How HC and LC mutations changed predicted binding of an antibody Fv to Gp15

The target is Gp15 from Listeria.

Target sequence: MAADEFMYDANEVQTVRDGVTLFGFGDGDMVKGSRDSNRAEAKVDAQGFGTMSKNNNSLGTVTVTISASSPCYPQLVKDAKAGKIAPLWVHHKKEFFGGTKAFIEKDPDVSYGKESGQRDFVFKILDYDHDFNS

Starting design, an antibody Fv with heavy chain (HC) and light chain (LC): VH: EVQLVQSGAEVKKPGESLRISCKGSGYTSDDYLDTWVRQMPGKGLEWMGRINPNNGITNYSPSFQGHVTISADKSISTAYLQWSSLKASDTAMYYCARQDMRRWLTMEYWGQGTLVTVSS VL: DIQMTQSPSSLSASVGDRVTITCRASQSVGDYLNWYQQKPGKAPKLLIYAADDLQSGVPSRFSGSGSGTDFTLTISSLQPEDFATYYCQQNKGNKPITFGQGTKVEIK

Here is the predicted structure of the unmutated complex.
Amino acid sequence: MAADEFMYDANEVQTVRDGVTLFGFGDGDMVKGSRDSNRAEAKVDAQGFGTMSKNNNSLGTVTVTISASSPCYPQLVKDAKAGKIAPLWVHHKKEFFGGTKAFIEKDPDVSYGKESGQRDFVFKILDYDHDFNS
Amino acid sequence: EVQLVQSGAEVKKPGESLRISCKGSGYTSDDYLDTWVRQMPGKGLEWMGRINPNNGITNYSPSFQGHVTISADKSISTAYLQWSSLKASDTAMYYCARQDMRRWLTMEYWGQGTLVTVSS
Amino acid sequence: DIQMTQSPSSLSASVGDRVTITCRASQSVGDYLNWYQQKPGKAPKLLIYAADDLQSGVPSRFSGSGSGTDFTLTISSLQPEDFATYYCQQNKGNKPITFGQGTKVEIK
Repeated sequence: MAADEFMYDANEVQTVRDGVTLFGFGDGDMVKGSRDSNRAEAKVDAQGFGTMSKNNNSLGTVTVTISASSPCYPQLVKDAKAGKIAPLWVHHKKEFFGGTKAFIEKDPDVSYGKESGQRDFVFKILDYDHDFNS
Repeated sequence: EVQLVQSGAEVKKPGESLRISCKGSGYTSDDYLDTWVRQMPGKGLEWMGRINPNNGITNYSPSFQGHVTISADKSISTAYLQWSSLKASDTAMYYCARQDMRRWLTMEYWGQGTLVTVSS
Repeated sequence: DIQMTQSPSSLSASVGDRVTITCRASQSVGDYLNWYQQKPGKAPKLLIYAADDLQSGVPSRFSGSGSGTDFTLTISSLQPEDFATYYCQQNKGNKPITFGQGTKVEIK
């Protein structure tokens, strides 16, 4: 019998960019994702009749937060400059989110202080999916 | 049905070059990696490396870096494993496998294997 | 690199026996550990992924457990078709993929 995981371990989250696992995350949140649009919209016509219309826009956003000292950081900067479209998938247990057509929409803000900073790469996902493996 | 079909057995001499192939069918997704695994006679499984056929990026096991070349031709759904100069120690069974990047990168699908024999 | 060590290297068992195989990683792999079965002359077959998840089509007598560095594959009641070699494999992703050296399960 497969048992559900009752304990969260951030080391069990795997972020895969184009078949390569990213590492060297900072101390905070590593990665987050969301669909940009609602799946459906409700409307009420002039006579008070309610309808639902589906929104087929599958655009999503995944933010990946990498330490400025991460060995992965220079390659992500190169990918952003090239406009690379490639898969980005995030896994934890059976849960996954991301998509096959991901590009870096926004370069991270760059700052230098007393400590090594974090770099947020905002990926736009053209075919965003969030589901569980069976 | 997903299938991986490898090229036939090879008998070679030390110093010769060789390229073996692994052709896939039944896939409808571009979200896979082509992987090669060596099994020496009577020994266990050794991961050699993998390639993303969409962009040509490879990752090699340190034990095989510089000893083999992994390549792919996406237009015919085929991955290749190549030696420029075979050694007797390259005598082994070679498997290809495919991993779905969205399914934990597990080696769910395997080819039937290609036996390579290198002897004088 | 992450070394994977299986115990035992081989074992002899009878049909109906409960069989336990262990796998130890040199550093934590979380639950990114897979189990494969290989019969002579055949390609490996995926049995268990993510430490304890049963691959589709694999009999329920197979189960996996563990996380971090210590993992176990269990066959609750050994069947004639289960005599094979079993491999663990880590796929944490920040280090090269590695397999255990294998455990051969033989007829007693």

The structures and outcomes described here are all model predictions; none was measured in an experiment. Numbering runs sequentially along each chain, and binder residues are marked HC or LC.

Round 1 combined two CDR-H3 mutations, HC M to F at position 101 and HC W to S at position 104. Together they were predicted to impair binding, so the starting design stayed the best design so far. M101 had lain against the target's D18, G19 and P87, with its backbone hydrogen-bonded to H91. W104 had covered H92 and K93 and bonded to the backbone of K93. The new pair could not be placed reliably, so its contacts are unknown. Serine is much smaller than tryptophan and may have covered less, but the two effects cannot be separated.

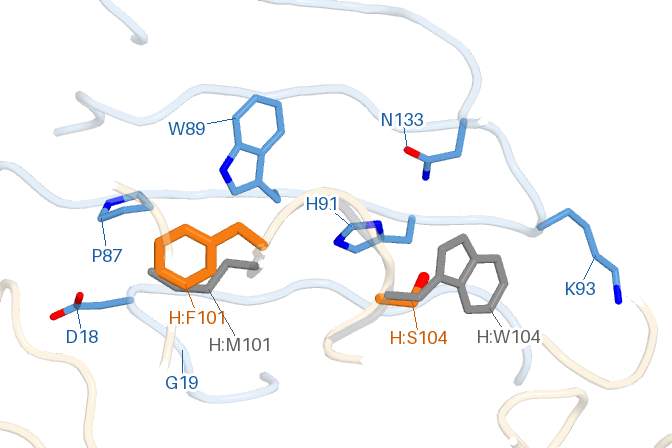
HC M to F at position 101 and HC W to S at position 104, laid onto the earlier design's pose near target residues D18, G19, P87, W89, H91, K93 and N133, with old side chains gray, new ones orange and the target's residues blue. In every panel, a dashed line is a polar contact in that particular model; a bond that most other predictions lack is treated as absent in the text.

Round 2 changed two light-chain loops: LC G to N at position 30 in CDR-L1 and LC K to Y at position 92 in CDR-L3. The pair was expected to reduce affinity and was not kept. G30 had only grazed the target's E12, while K92 had used its backbone, not its side chain, to hydrogen-bond to Q14. Neither new residue had a dependable predicted position, so the contacts don't explain the loss.

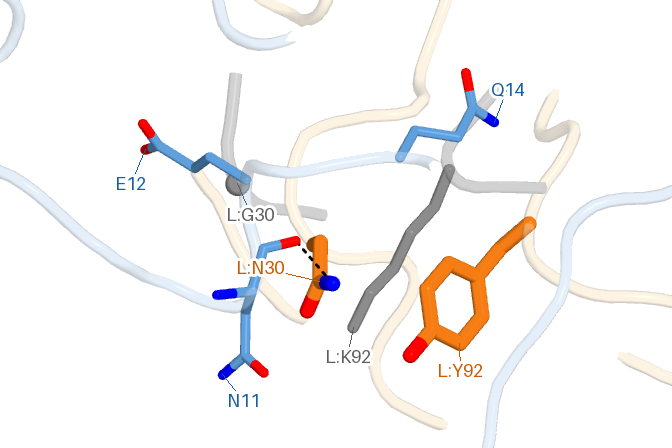
LC G to N at position 30 and LC K to Y at position 92, with target residues N11, E12 and Q14.

Round 3 made one mutation, LC K to P at position 95 in CDR-L3. It was predicted to improve binding and became the best design so far. Neither residue held a lasting contact with the target, so any benefit was indirect. Elsewhere, HC M101 now reached the target's V16 and HC W104 reached E12, while HC D31 lost its contact with T100. One possible reason is that a positive charge with no partner on the target was removed.

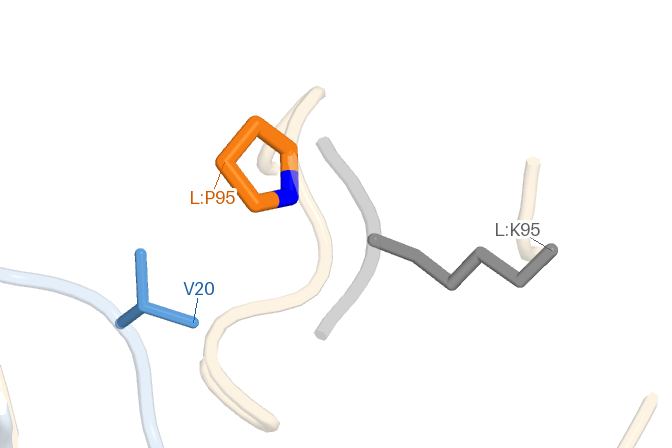
LC K to P at position 95, the old binder laid onto the new pose, with target residue V20.

Round 4 paired HC L to F at position 33 in CDR-H1 with LC D to T at position 53 in CDR-L2. The combination was predicted to be harmful, and the round 3 design was retained. L33 had lightly touched the target's D18 and G19, and D53 had formed a salt bridge with K93. The replacements had no reliable pose. Threonine cannot form that salt bridge and phenylalanine is bulkier than leucine, but this round cannot say which change mattered.

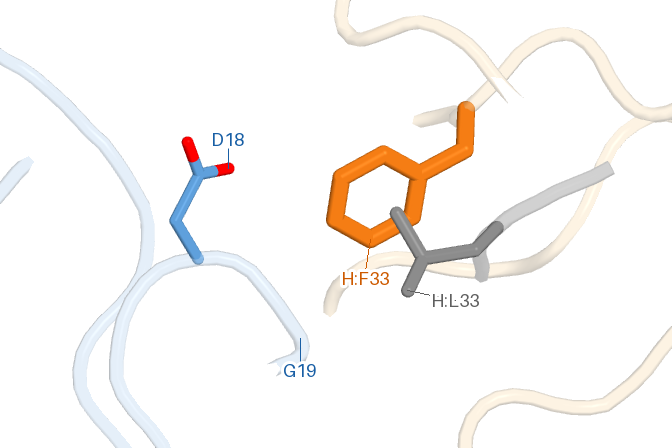
HC L to F at position 33, with target residues D18 and G19.

Round 5 joined HC D to V at position 30 in CDR-H1 with LC G to I at position 93 in CDR-L3. The pair was expected to enhance affinity and was carried forward. At position 30, both residues made only slight contact with the target's T100. At position 93, glycine had touched nothing steadily, whereas isoleucine rested on F23. Nearby, LC P95 now met V20. The new greasy contact with F23 may have helped, though the share owed to D30V is unknown.

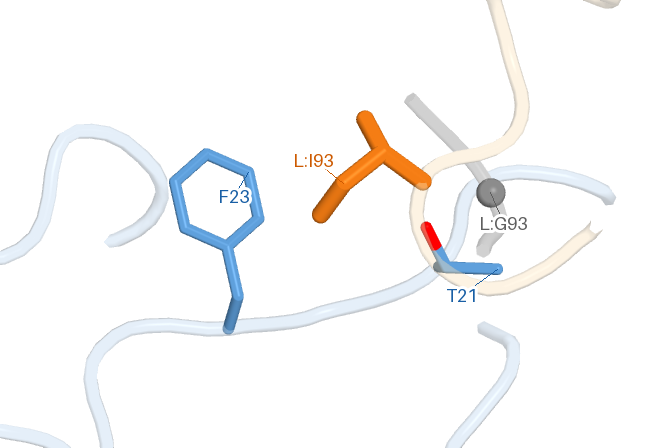
LC G to I at position 93, the old binder laid onto the new pose, with target residues T21 and F23.

Round 6 tested LC Y to L at position 32 in CDR-L1. It was predicted to be harmless, with binding about unchanged, and the round 5 design stayed in place. Y32 had hydrogen-bonded to the backbone of the target's E12, V13 and Q14 while lying against all three. L32 kept only the contact with Q14. LC K92 gained a hydrogen bond to N11, which may have offset part of the loss.

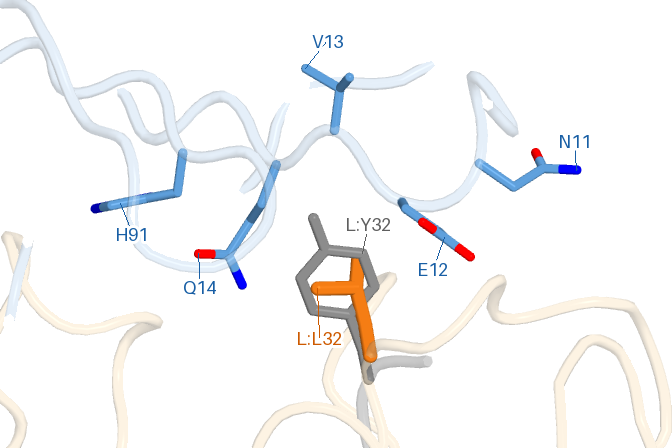
LC Y to L at position 32, with target residues N11, E12, V13, Q14 and H91.

Round 7 changed neighbors in CDR-H3, HC M to N at position 101 and HC R to V at position 102. This double mutation was predicted to impair binding and was dropped. N101 gained hydrogen bonds to the target's D18 and to the backbone of G19, and still touched P87. V102 kept contact with W89 but lost F96 and the salt bridge that R102 had made with D129. Giving up that charge pairing may have cost more than the new polar bonds returned, but the two mutations were not tested apart.

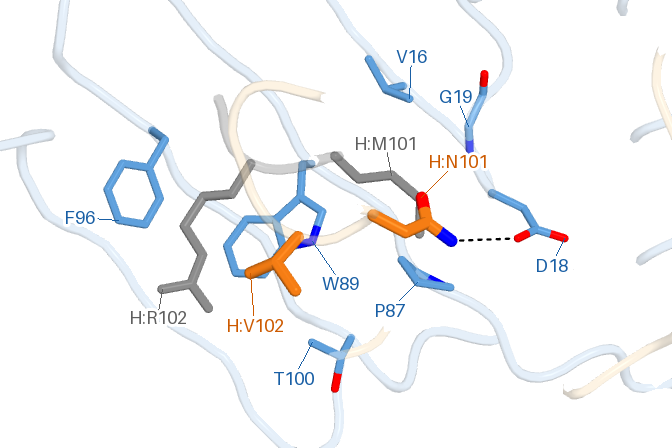
HC M to N at position 101 and HC R to V at position 102, with target residues V16, D18, G19, P87, W89, F96 and T100.

Round 8 replaced HC W with G at position 104 in CDR-H3. The mutation was predicted to be helpful, and its design became the new reference. W104 had hydrogen-bonded to the target's H91 and lain over H91, K93 and K94. G104 only brushed Q14, V16 and H91. Counting contacts would have suggested a loss, so the listed contacts don't explain the gain.

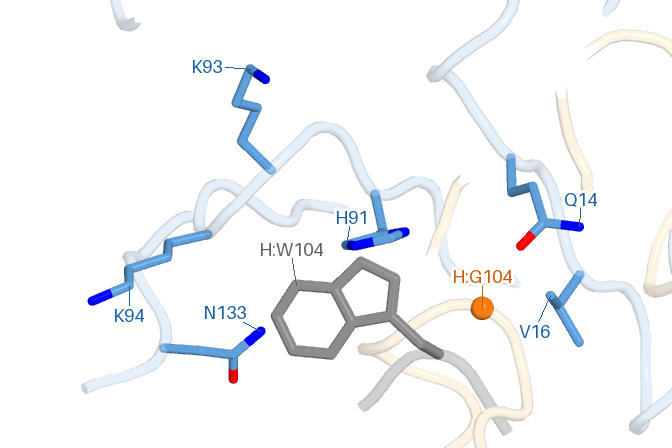
HC W to G at position 104, with target residues Q14, V16, H91, K93, K94 and N133.

Round 9 brought in two CDR-H3 mutations, HC R to L at position 103 and HC L to I at position 105. Predicted binding got worse, and the round 8 design was kept. L103 held the old contact with the target's N133 and added F96. I105 stayed on V16 and reached Q14, but lost G19. That lost contact may have contributed, though the pair hides each mutation's effect.

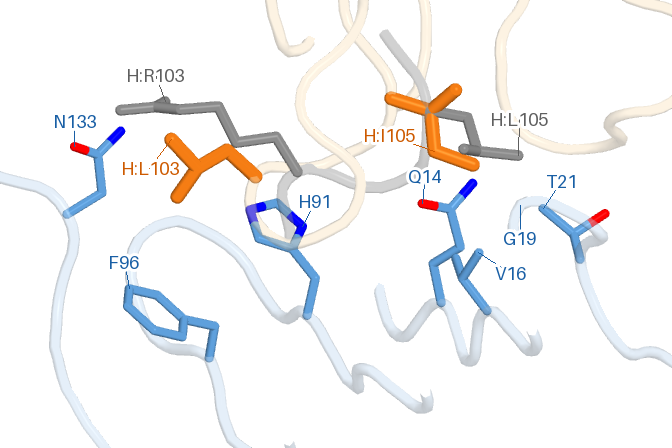
HC R to L at position 103 and HC L to I at position 105, with target residues Q14, V16, G19, T21, H91, F96 and N133.

Round 10 returned to CDR-H3 with HC G to N at position 104. It was expected to reduce affinity, so glycine stayed. N104 hydrogen-bonded to the target's H91 and lay against it, a fuller contact than G104 had made. The extra contact did not translate into better predicted binding, and the contacts don't show why.

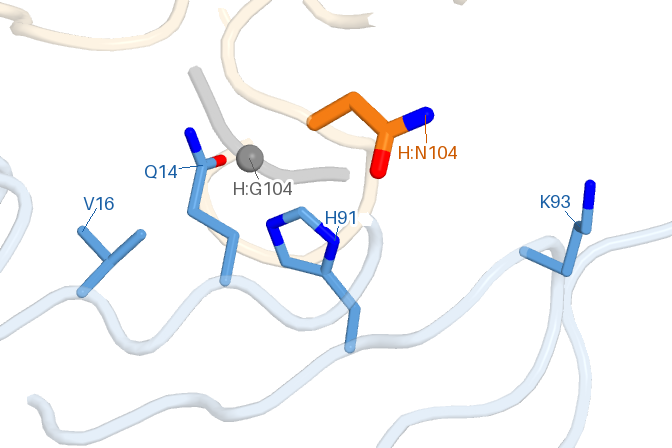
HC G to N at position 104, with target residues Q14, V16, H91 and K93.

Round 11 mutated HC L to G at position 105 in CDR-H3. It was predicted to be severely harmful, a large drop, and was rejected. L105 had covered the target's V16 and G19; G105 held no lasting contact. HC L33 and HC M101 also lost their contacts with G19. The likely reason is the loss of a greasy side chain against V16, which a new salt bridge from HC R102 to D129 did not make up for.

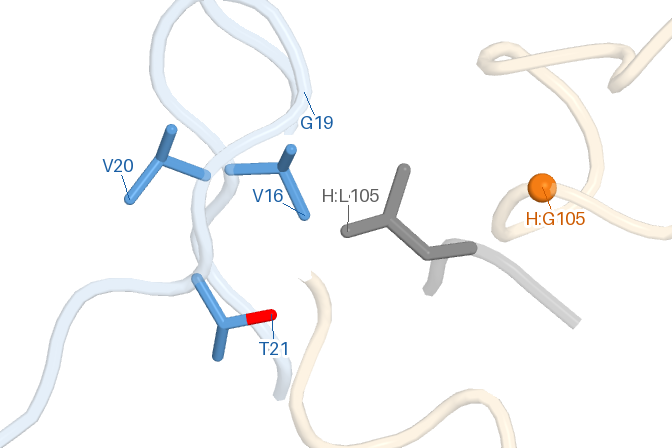
HC L to G at position 105, with target residues V16, G19, V20 and T21.

Round 12 tried LC D to V at position 53 in CDR-L2. The change was predicted to improve binding and was adopted. D53 had formed a salt bridge with the target's K93 but also sat close to E12, which carries the same negative charge. V53 gave up the salt bridge and rested against K93 instead. Relief from the repulsion near E12 may have outweighed the lost pairing.

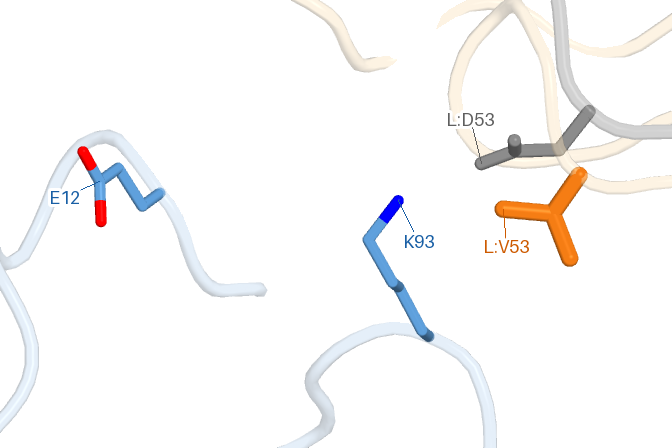
LC D to V at position 53, with target residues E12 and K93.

Round 13 placed HC L at position 104 in CDR-H3 in place of G. It was predicted to be harmful, and the round 12 design remained the best design so far. L104 made firmer contact with the target's Q14 and H91. Meanwhile HC M101 lost V16 and LC Y49 lost H91, so the gain at position 104 came with losses around it.

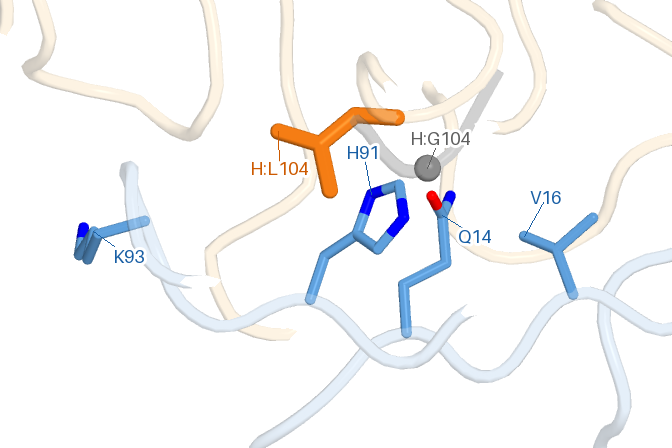
HC G to L at position 104, with target residues Q14, V16, H91 and K93.

Round 14 combined HC R to Y at position 103 in CDR-H3 with LC Y to F at position 32 in CDR-L1. The pair was expected to enhance affinity and was carried forward. R103 had touched and hydrogen-bonded to the target's N133; Y103 kept the contact and added H91 and F96. F32 lost the hydrogen bonds to the backbone of N11 and V13 but still lay against V13 and Q14. An aromatic ring beside F96 and H91 may have helped, although neither mutation was tested alone.

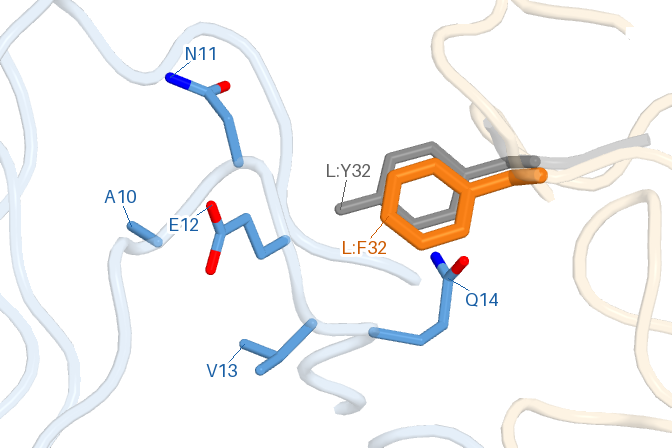
LC Y to F at position 32, with target residues A10, N11, E12, V13 and Q14.

The round 14 design was the overall best, and its binding was predicted to be far better than that of the starting design.

Final design: VH: EVQLVQSGAEVKKPGESLRISCKGSGYTSVDYLDTWVRQMPGKGLEWMGRINPNNGITNYSPSFQGHVTISADKSISTAYLQWSSLKASDTAMYYCARQDMRYGLTMEYWGQGTLVTVSS VL: DIQMTQSPSSLSASVGDRVTITCRASQSVGDFLNWYQQKPGKAPKLLIYAADVLQSGVPSRFSGSGSGTDFTLTISSLQPEDFATYYCQQNKINPPITFGQGTKVEIK

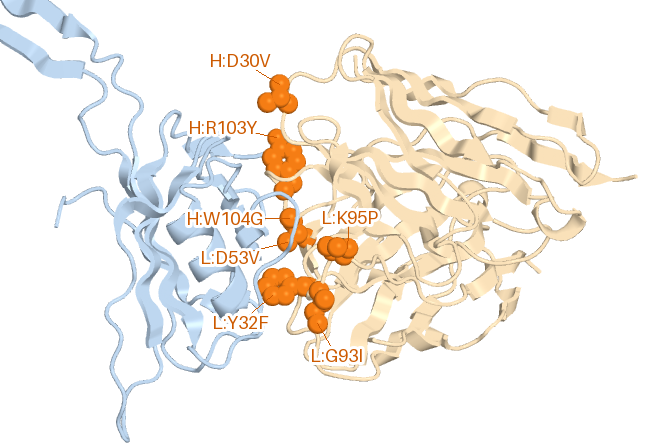
The whole final complex, with the target pale blue, the binder pale orange and the side chains that differ from the start shown as orange spheres.

For this target, the predictions most clearly favor a greasy side chain at HC 105, against the target's V16 and G19. Leucine is the residue to keep: glycine was far worse, and isoleucine was worse when paired with R103L. At HC 104 they favor glycine, since asparagine and leucine each made predicted binding worse despite touching more of the target. At HC 103, tyrosine beside H91, F96 and N133 looks promising, but it arrived together with LC Y32F.

On the light chain, the predictions favor proline at 95 and a small greasy residue such as valine at 53, where aspartate sat near E12. Isoleucine at 93 offers a surface for F23, though it was tested only with HC D30V. LC 32 appears tolerant: leucine was neutral, and phenylalanine was part of an improved pair, so tyrosine's hydrogen bonds seem dispensable.

HC M101 and HC R102, which face G19 and P87 and W89 and F96 respectively, are safest left alone, because every pair that altered them lowered predicted binding. The same caution holds for HC L33. HC D31 and HC R50, which hydrogen-bond to W89 and T100 and to the backbone of G19, were never mutated, so their importance is untested. Above all, avoid emptying HC 105, and don't assume that more contacts will mean better predicted binding.